# Residue replacements in a minibinder against a Variovorax acyl dehydratase

The target was an acyl dehydratase from Variovorax.

Target sequence: MPILTRDNLQQHVGQSIGTSSWVDVPQSRIDAFADCTEDRQWIHIDVDRAKRESPFGAPIAHGFLTLSLLPITSYELLGGLKPTKSVNYGLDKLRFMSPVSAGSRVRNHIKLLAAEPREDGWTLLRTENTVEIEGQPKPALVAVSLGLFSWN

Starting binder sequence: GEKERLLRELQGVVNMLNSGDRAIIMAGLRALAKTLMGVADPKFDDIDYDLEQRLLDIAANLDQLNDKKTQELVDLIKEKMEEVKAQ

The predicted pose of the binder on its target:
């Protein structure tokens, strides 16, 4: 897969642009996210109880923690664009498909759905993100991200 | 295939949840989680999602689980089994 650049961007519309490196989801990351967001539900942070009583048999990551990994995993694949400005413009779609147990690894499979130049000189990228959980057929989430990029 | 396996496993979960025994009911919740982890065919995505969300809610509020909430889960599973049969 050639590196995605400003000049070849349109040629890749409708295609996969790659798969990110694996990202670890250790309990320490889950604990930090719980502290940061104040979401301290026992299913995420009470390790002993989750192992004994959770239907999932382990602590699980917050769905939004997994979503928060989209920027760094997409920057890995979009690094060749080299914009002077970029904006996280939002999401068109988000669906949490499967919980991510503590100690799992995830990676992002990205497909470029659209690259739409605007009259103001920005380009809108629409990407489909499928976050794989290592060893499981069902993804953690699927999301359509919207990014605005400028080279001015 | 996956349809027949899903129906068989969900029926097993219903039987465990109807046991009247908290330990068996808890094992039923774990069995449901395992069944949902194995769902791969996209035609079951909405059914899988609805059951997964209910299971997450029950897990988060496990101390509040009672006979009424257990029966509500049984009813939802049976409803979803009919939707699976229709696929």

All structures and outcomes were computed predictions, with nothing measured in a laboratory.

(1) Variant V39G enhanced predicted binding and became the incumbent. In a binder loop, valine had grazed target K138, and glycine grazed both target P137 and K138. Binder D45 gained a salt bridge to target K138, while binder L36 lost its backbone hydrogen bond to that lysine. Glycine allows more backbone conformations than valine, so the benefit may have come from letting nearby residues settle differently.

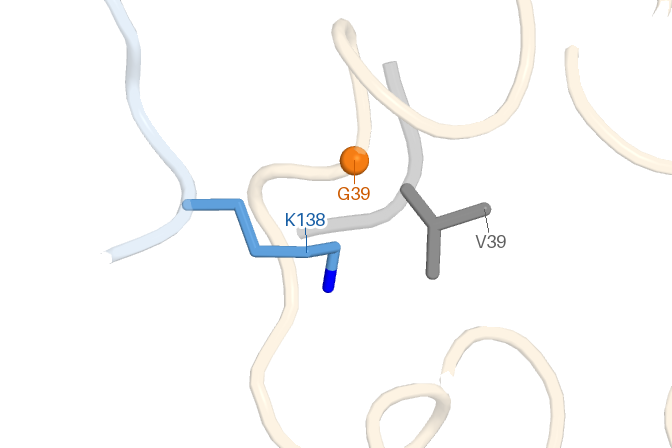
V39G is shown with target K138, with the old side chain in gray, the new residue in orange and the target in blue. These views use one predicted model apiece and draw its polar contacts as dashes; a bond that most other predictions lack is treated as absent in the text.

(2) With R22K, predicted affinity was neither raised nor lowered appreciably, and the incumbent stayed. Neither arginine nor lysine made a steady target contact from this site in binder helix 2, and the positive charge was conserved. Binder D63 came close to the similarly charged target E53 without evident cost.

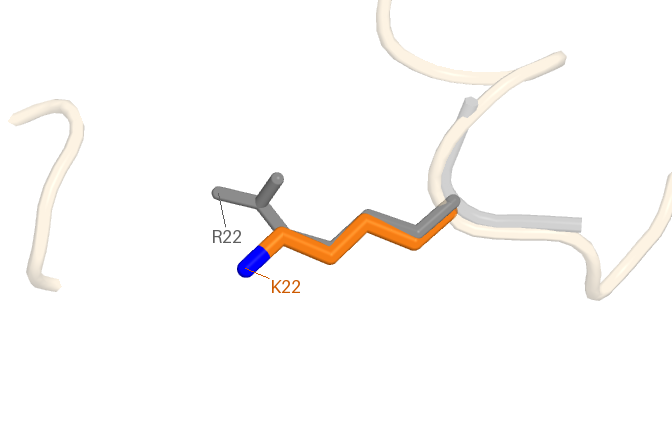
R22K is shown, with no target residue near enough to draw.

(3) Swapping in M26K+E52M gave a stronger predicted binder, and both replacements were carried forward. In binder helix 2, M26 had only brushed target E53, whereas K26 formed a salt bridge with it. In helix 3, binder E52 had lightly touched target F56, M97 and P99, whereas M52 packed against F56 and P99. Pairing opposite charges and giving a nonpolar patch a nonpolar partner could each have helped, but neither replacement was tried alone. Elsewhere, binder L36 regained its hydrogen bond to target K138 and binder F44 met target M97. Binder A40 lost its packing with target P137, and binder D45 its contacts with target M97 and K138.

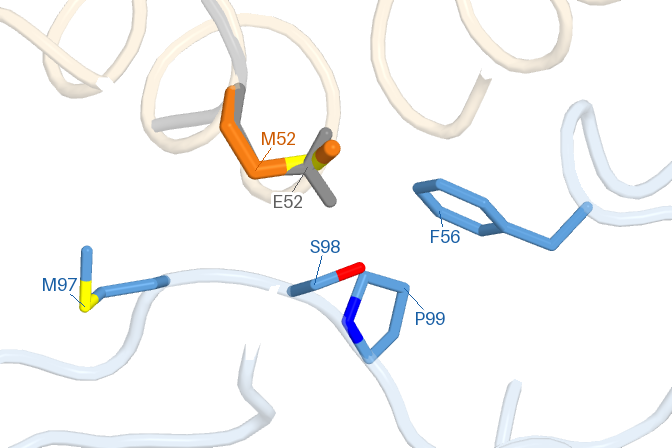
E52M is shown with target F56, M97, S98 and P99.

(4) Variant A59W greatly diminished predicted binding and was discarded. The alanine in binder helix 3 had rested against target P55. With tryptophan, the binder could not be placed reliably, so its contacts were unknown. The large indole ring probably did not fit a space suited to a methyl group.

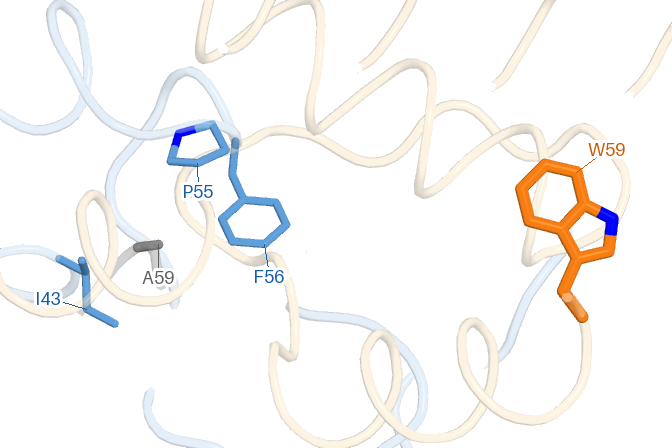
A59W is laid onto the earlier design's pose, beside target I43, P55 and F56.

(5) With L55F, predicted affinity fell far below that of the incumbent, which was retained. Phenylalanine in binder helix 3 still packed against target P55 and F56, as leucine had. However, binder M52 lost its packing with target F56, and binder L62 with target E53. The larger, rigid ring may have kept its own contacts at the expense of its neighbours.

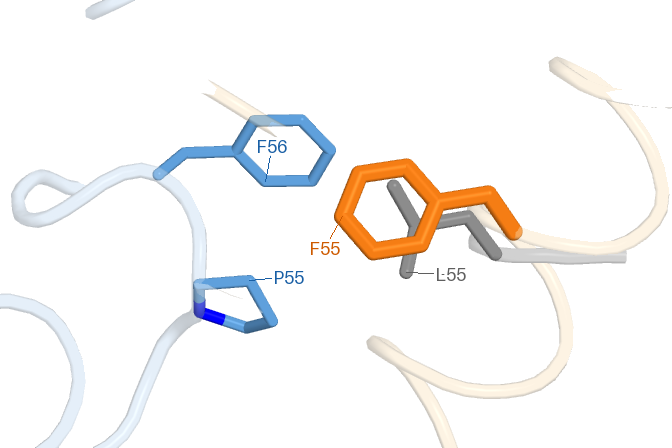
L55F is shown with target P55 and F56.

(6) Swapping in A59G left a weaker predicted binder, and alanine was kept. Packing against target P55 gave way to glancing contacts with target W42, I43 and P55. Binder L62 also lost its packing with target W42, although binder D41 gained a backbone hydrogen bond to target K138. Together with the tryptophan result, this suggested that alanine filled a small space, and perhaps also supported the helix better than glycine.

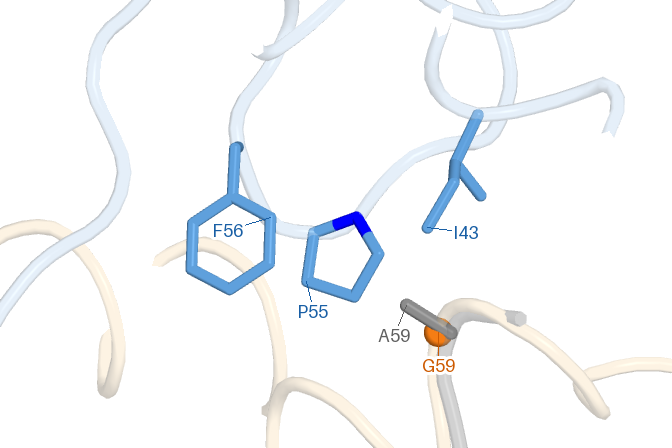
A59G is shown with target I43, P55 and F56.

(7) Variant D63F sharply diminished modelled binding and was rejected. This binder loop aspartate had formed a salt bridge with target R49, despite lying near the negative target E53. The variant yielded no dependable bound arrangement. The attraction to arginine, which phenylalanine could not reproduce, plausibly mattered more than any repulsion from the glutamate.

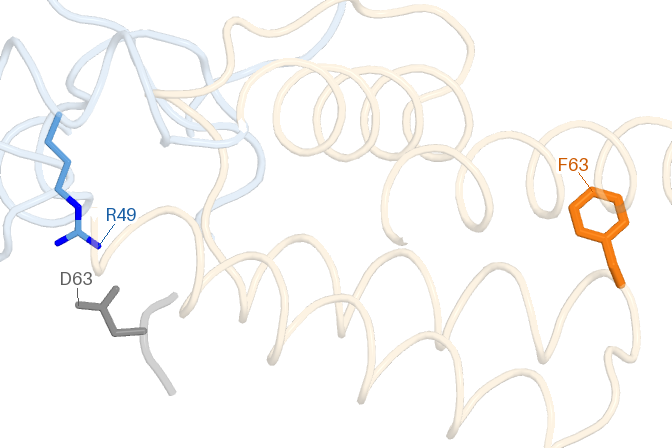
D63F is laid onto the earlier design's pose, beside target R49.

(8) With F44E, computed affinity stayed about level, and the incumbent was unchanged. Phenylalanine in this binder loop had packed against target M97 and K138. Glutamate instead formed a salt bridge with target K93 and lay against target R95. Binder Y49 gained packing with target M97, while binder M37 lost it with target P99. The new charge pair and altered packing appeared to offset what was given up.

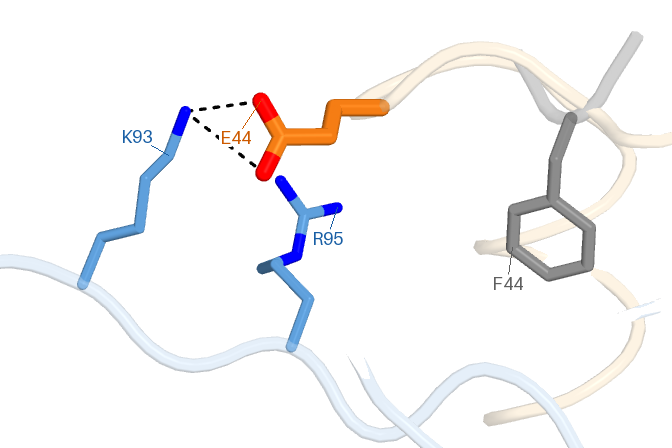
F44E is shown with target K93 and R95, with the old binder laid onto the new pose.

(9) Swapping in A33H+L36T produced a far weaker predicted binder, and neither replacement was kept. In binder helix 2, A33 had sat against target P55 and F56, and L36 had made a backbone hydrogen bond to target K138. The variant's position on the target was uncertain. Histidine may have crowded a close contact, or the β-branched threonine may have disturbed the helix, but the effects could not be separated.

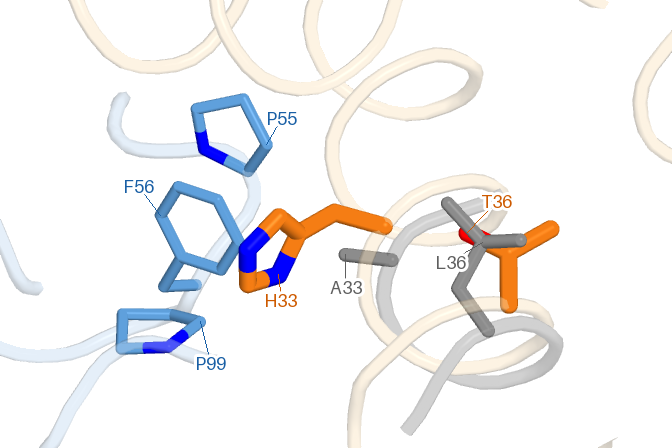
A33H+L36T is laid onto the earlier design's pose, beside target P55, F56 and P99.

(10) Variant L56I roughly preserved predicted binding and did not displace the incumbent. Leucine in binder helix 3 had packed against target F56 and P99, while isoleucine kept only the F56 packing. Binder D41 gained a backbone hydrogen bond to target K138. The site seemed to tolerate different branching in a nonpolar side chain of the same size.

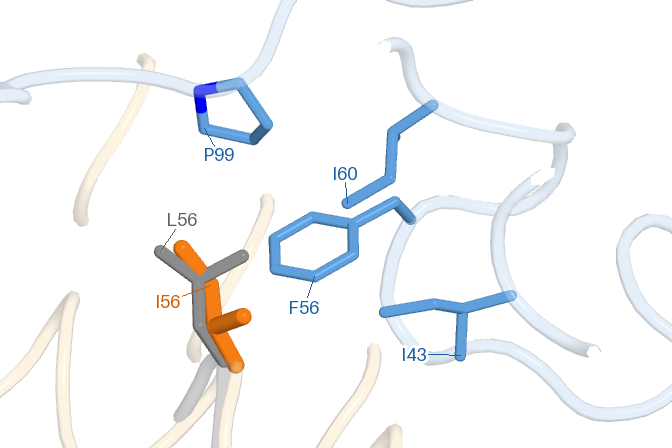
L56I is shown with target I43, F56, I60 and P99.

(11) With D41S+D63P, predicted affinity was greatly lowered, and the pair was dropped. Both sites lay in binder loops, where D41 had only skimmed target K138 and D63 had paired with target R49. No reliable complex emerged. Loss of that salt bridge would fit the earlier D63F result, but proline's backbone restriction or the serine could also have contributed.

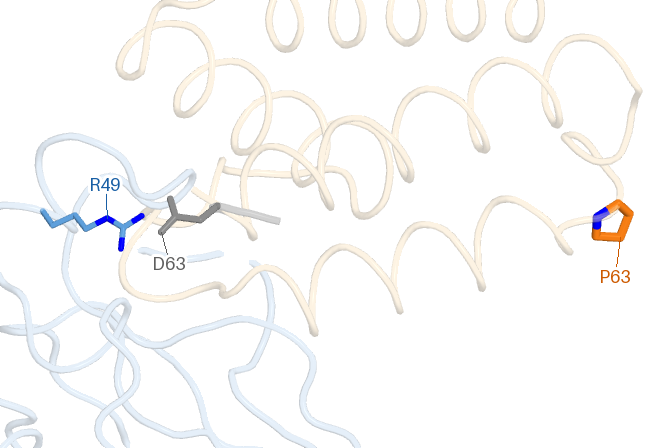
D63P is laid onto the earlier design's pose, beside target R49.

(12) Swapping in L36Y left a weaker predicted binder, so leucine remained. Both residues made the backbone hydrogen bond from binder helix 2 to target K138, and no other contact was gained or lost. The contacts did not explain the decline.

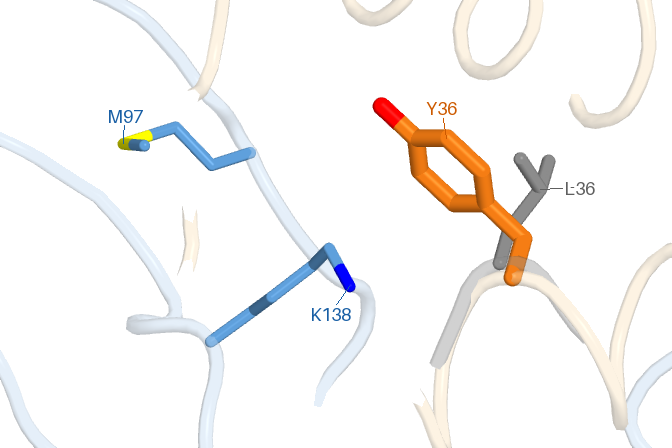
L36Y is shown with target M97 and K138.

(13) Variant K69I enhanced modelled binding and became the incumbent. Neither residue touched the target steadily from binder helix 4. Elsewhere, binder A40 recovered its packing with target P137, and binder D45 its packing with target M97 and salt bridge to target K138. Binder L36 lost its hydrogen bond to that lysine, and binder F44 its packing with target M97. The effect was presumably indirect, perhaps a shift in how the binder's helices sat together.

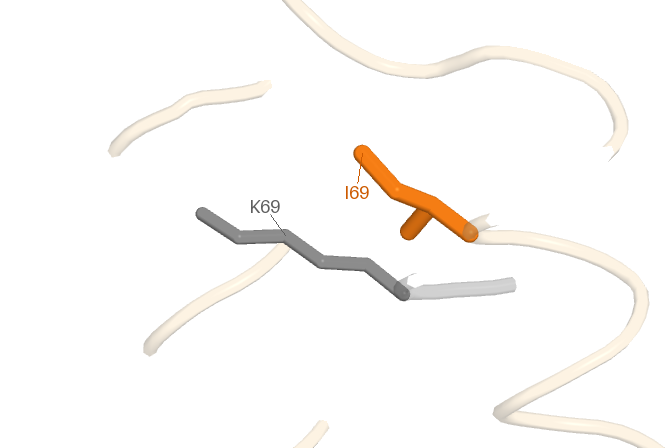
K69I is shown, with no target residue close enough to appear.

(14) With G38A, predicted affinity was lowered, and the incumbent stood. Both residues made only marginal contact with target P137 from the end of binder helix 2. The restored contacts of binder A40 and D45 disappeared, and binder F44 returned to target M97. Glycine may have allowed a turn into the following loop that alanine disfavored.

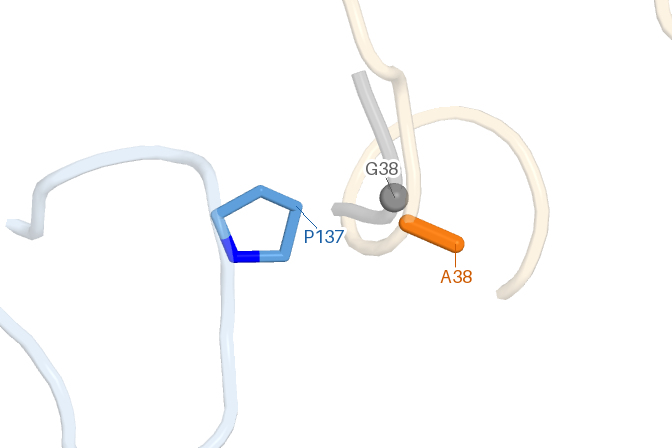
G38A is shown with target P137.

(15) Swapping in L62K gave a weaker predicted binder, which was set aside. Leucine in this binder loop had packed against target W42 and E53. Lysine retained only W42 and formed no salt bridge with E53, despite its opposite charge. Binder A60 lost its backbone hydrogen bond to target W42, binder D63 its salt bridge to target R49, and binder A40 its packing with target P137. Leucine's compact nonpolar shape probably helped position the loop.

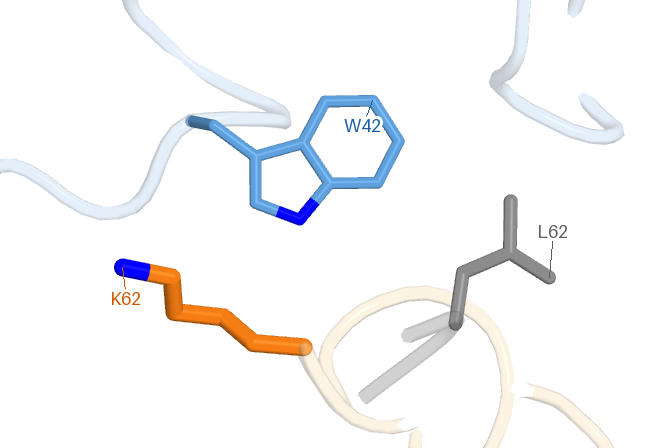
L62K is shown with target W42, with the old binder laid onto the new pose.

(16) Variant L36A+A59K greatly diminished predicted binding and was not adopted. In the incumbent, binder L36 in helix 2 had only grazed target K138, while binder A59 in helix 3 packed against target P55. The variant could not be positioned with confidence. A long, charged lysine at the apparently tight position 59 was a plausible cause, although a contribution from L36A could not be excluded.

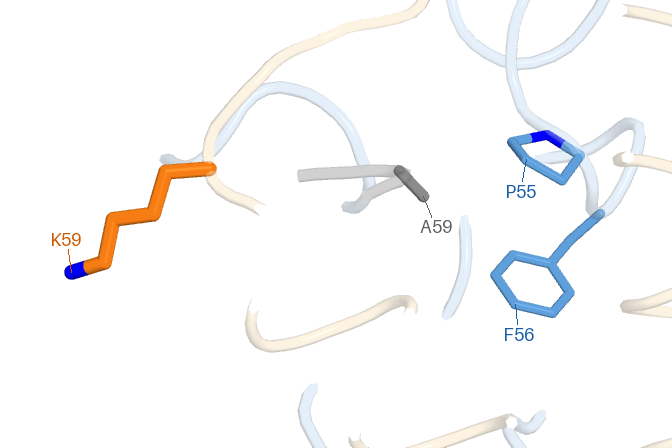
A59K is laid onto the earlier design's pose, beside target P55 and F56.

The best design overall carried M26K+V39G+E52M+K69I. It was predicted to bind far better than the starting design, and its interface was modelled with confidence.

Final binder sequence: GEKERLLRELQGVVNMLNSGDRAIIKAGLRALAKTLMGGADPKFDDIDYDLMQRLLDIAANLDQLNDKITQELVDLIKEKMEEVKAQ

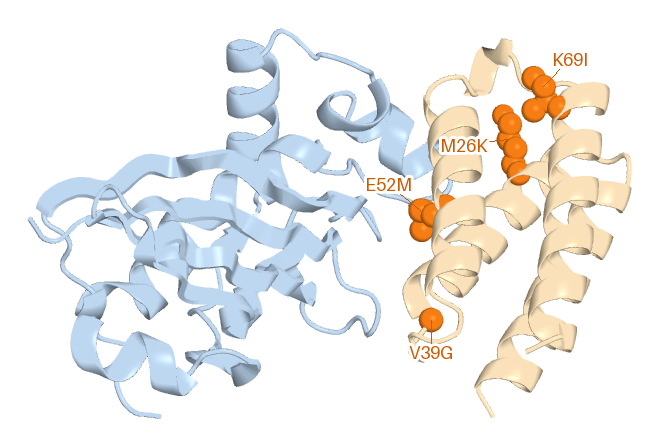
The whole final complex is shown with the target in pale blue, the binder in pale orange and the side chains that differ from the start as orange spheres.

The predictions favored a closely fitted nonpolar surface around target P55 and F56, supplied by binder L29, A33 and M37 in helix 2 and M52, L55, L56 and A59 in helix 3. Size mattered: binder position 59 favored alanine over glycine or tryptophan, and position 55 favored leucine over phenylalanine, while position 56 accepted leucine or isoleucine. Binder M52 and K26 were supported only as a pair.

Around this core, the favored design matched the target's positive residues with aspartates: binder D63 with target R49, binder D46 with target R95, and binder D45 and D48 with target K138. Binder Y49 lay against target R95, F96 and M97, and binder R30 and Q53 hydrogen-bonded to the target backbone. Of these binder positions, only 63 was varied. Beside target W42, the predictions favored leucine over lysine at binder position 62. They also favored glycines at binder positions 38 and 39 and isoleucine at 69, despite little or no direct contact.

The changes to avoid, by these predictions, were added bulk against target P55 and F56, removal of the methyl group of binder A59, loss of the aspartate facing target R49, and tyrosine at binder position 36.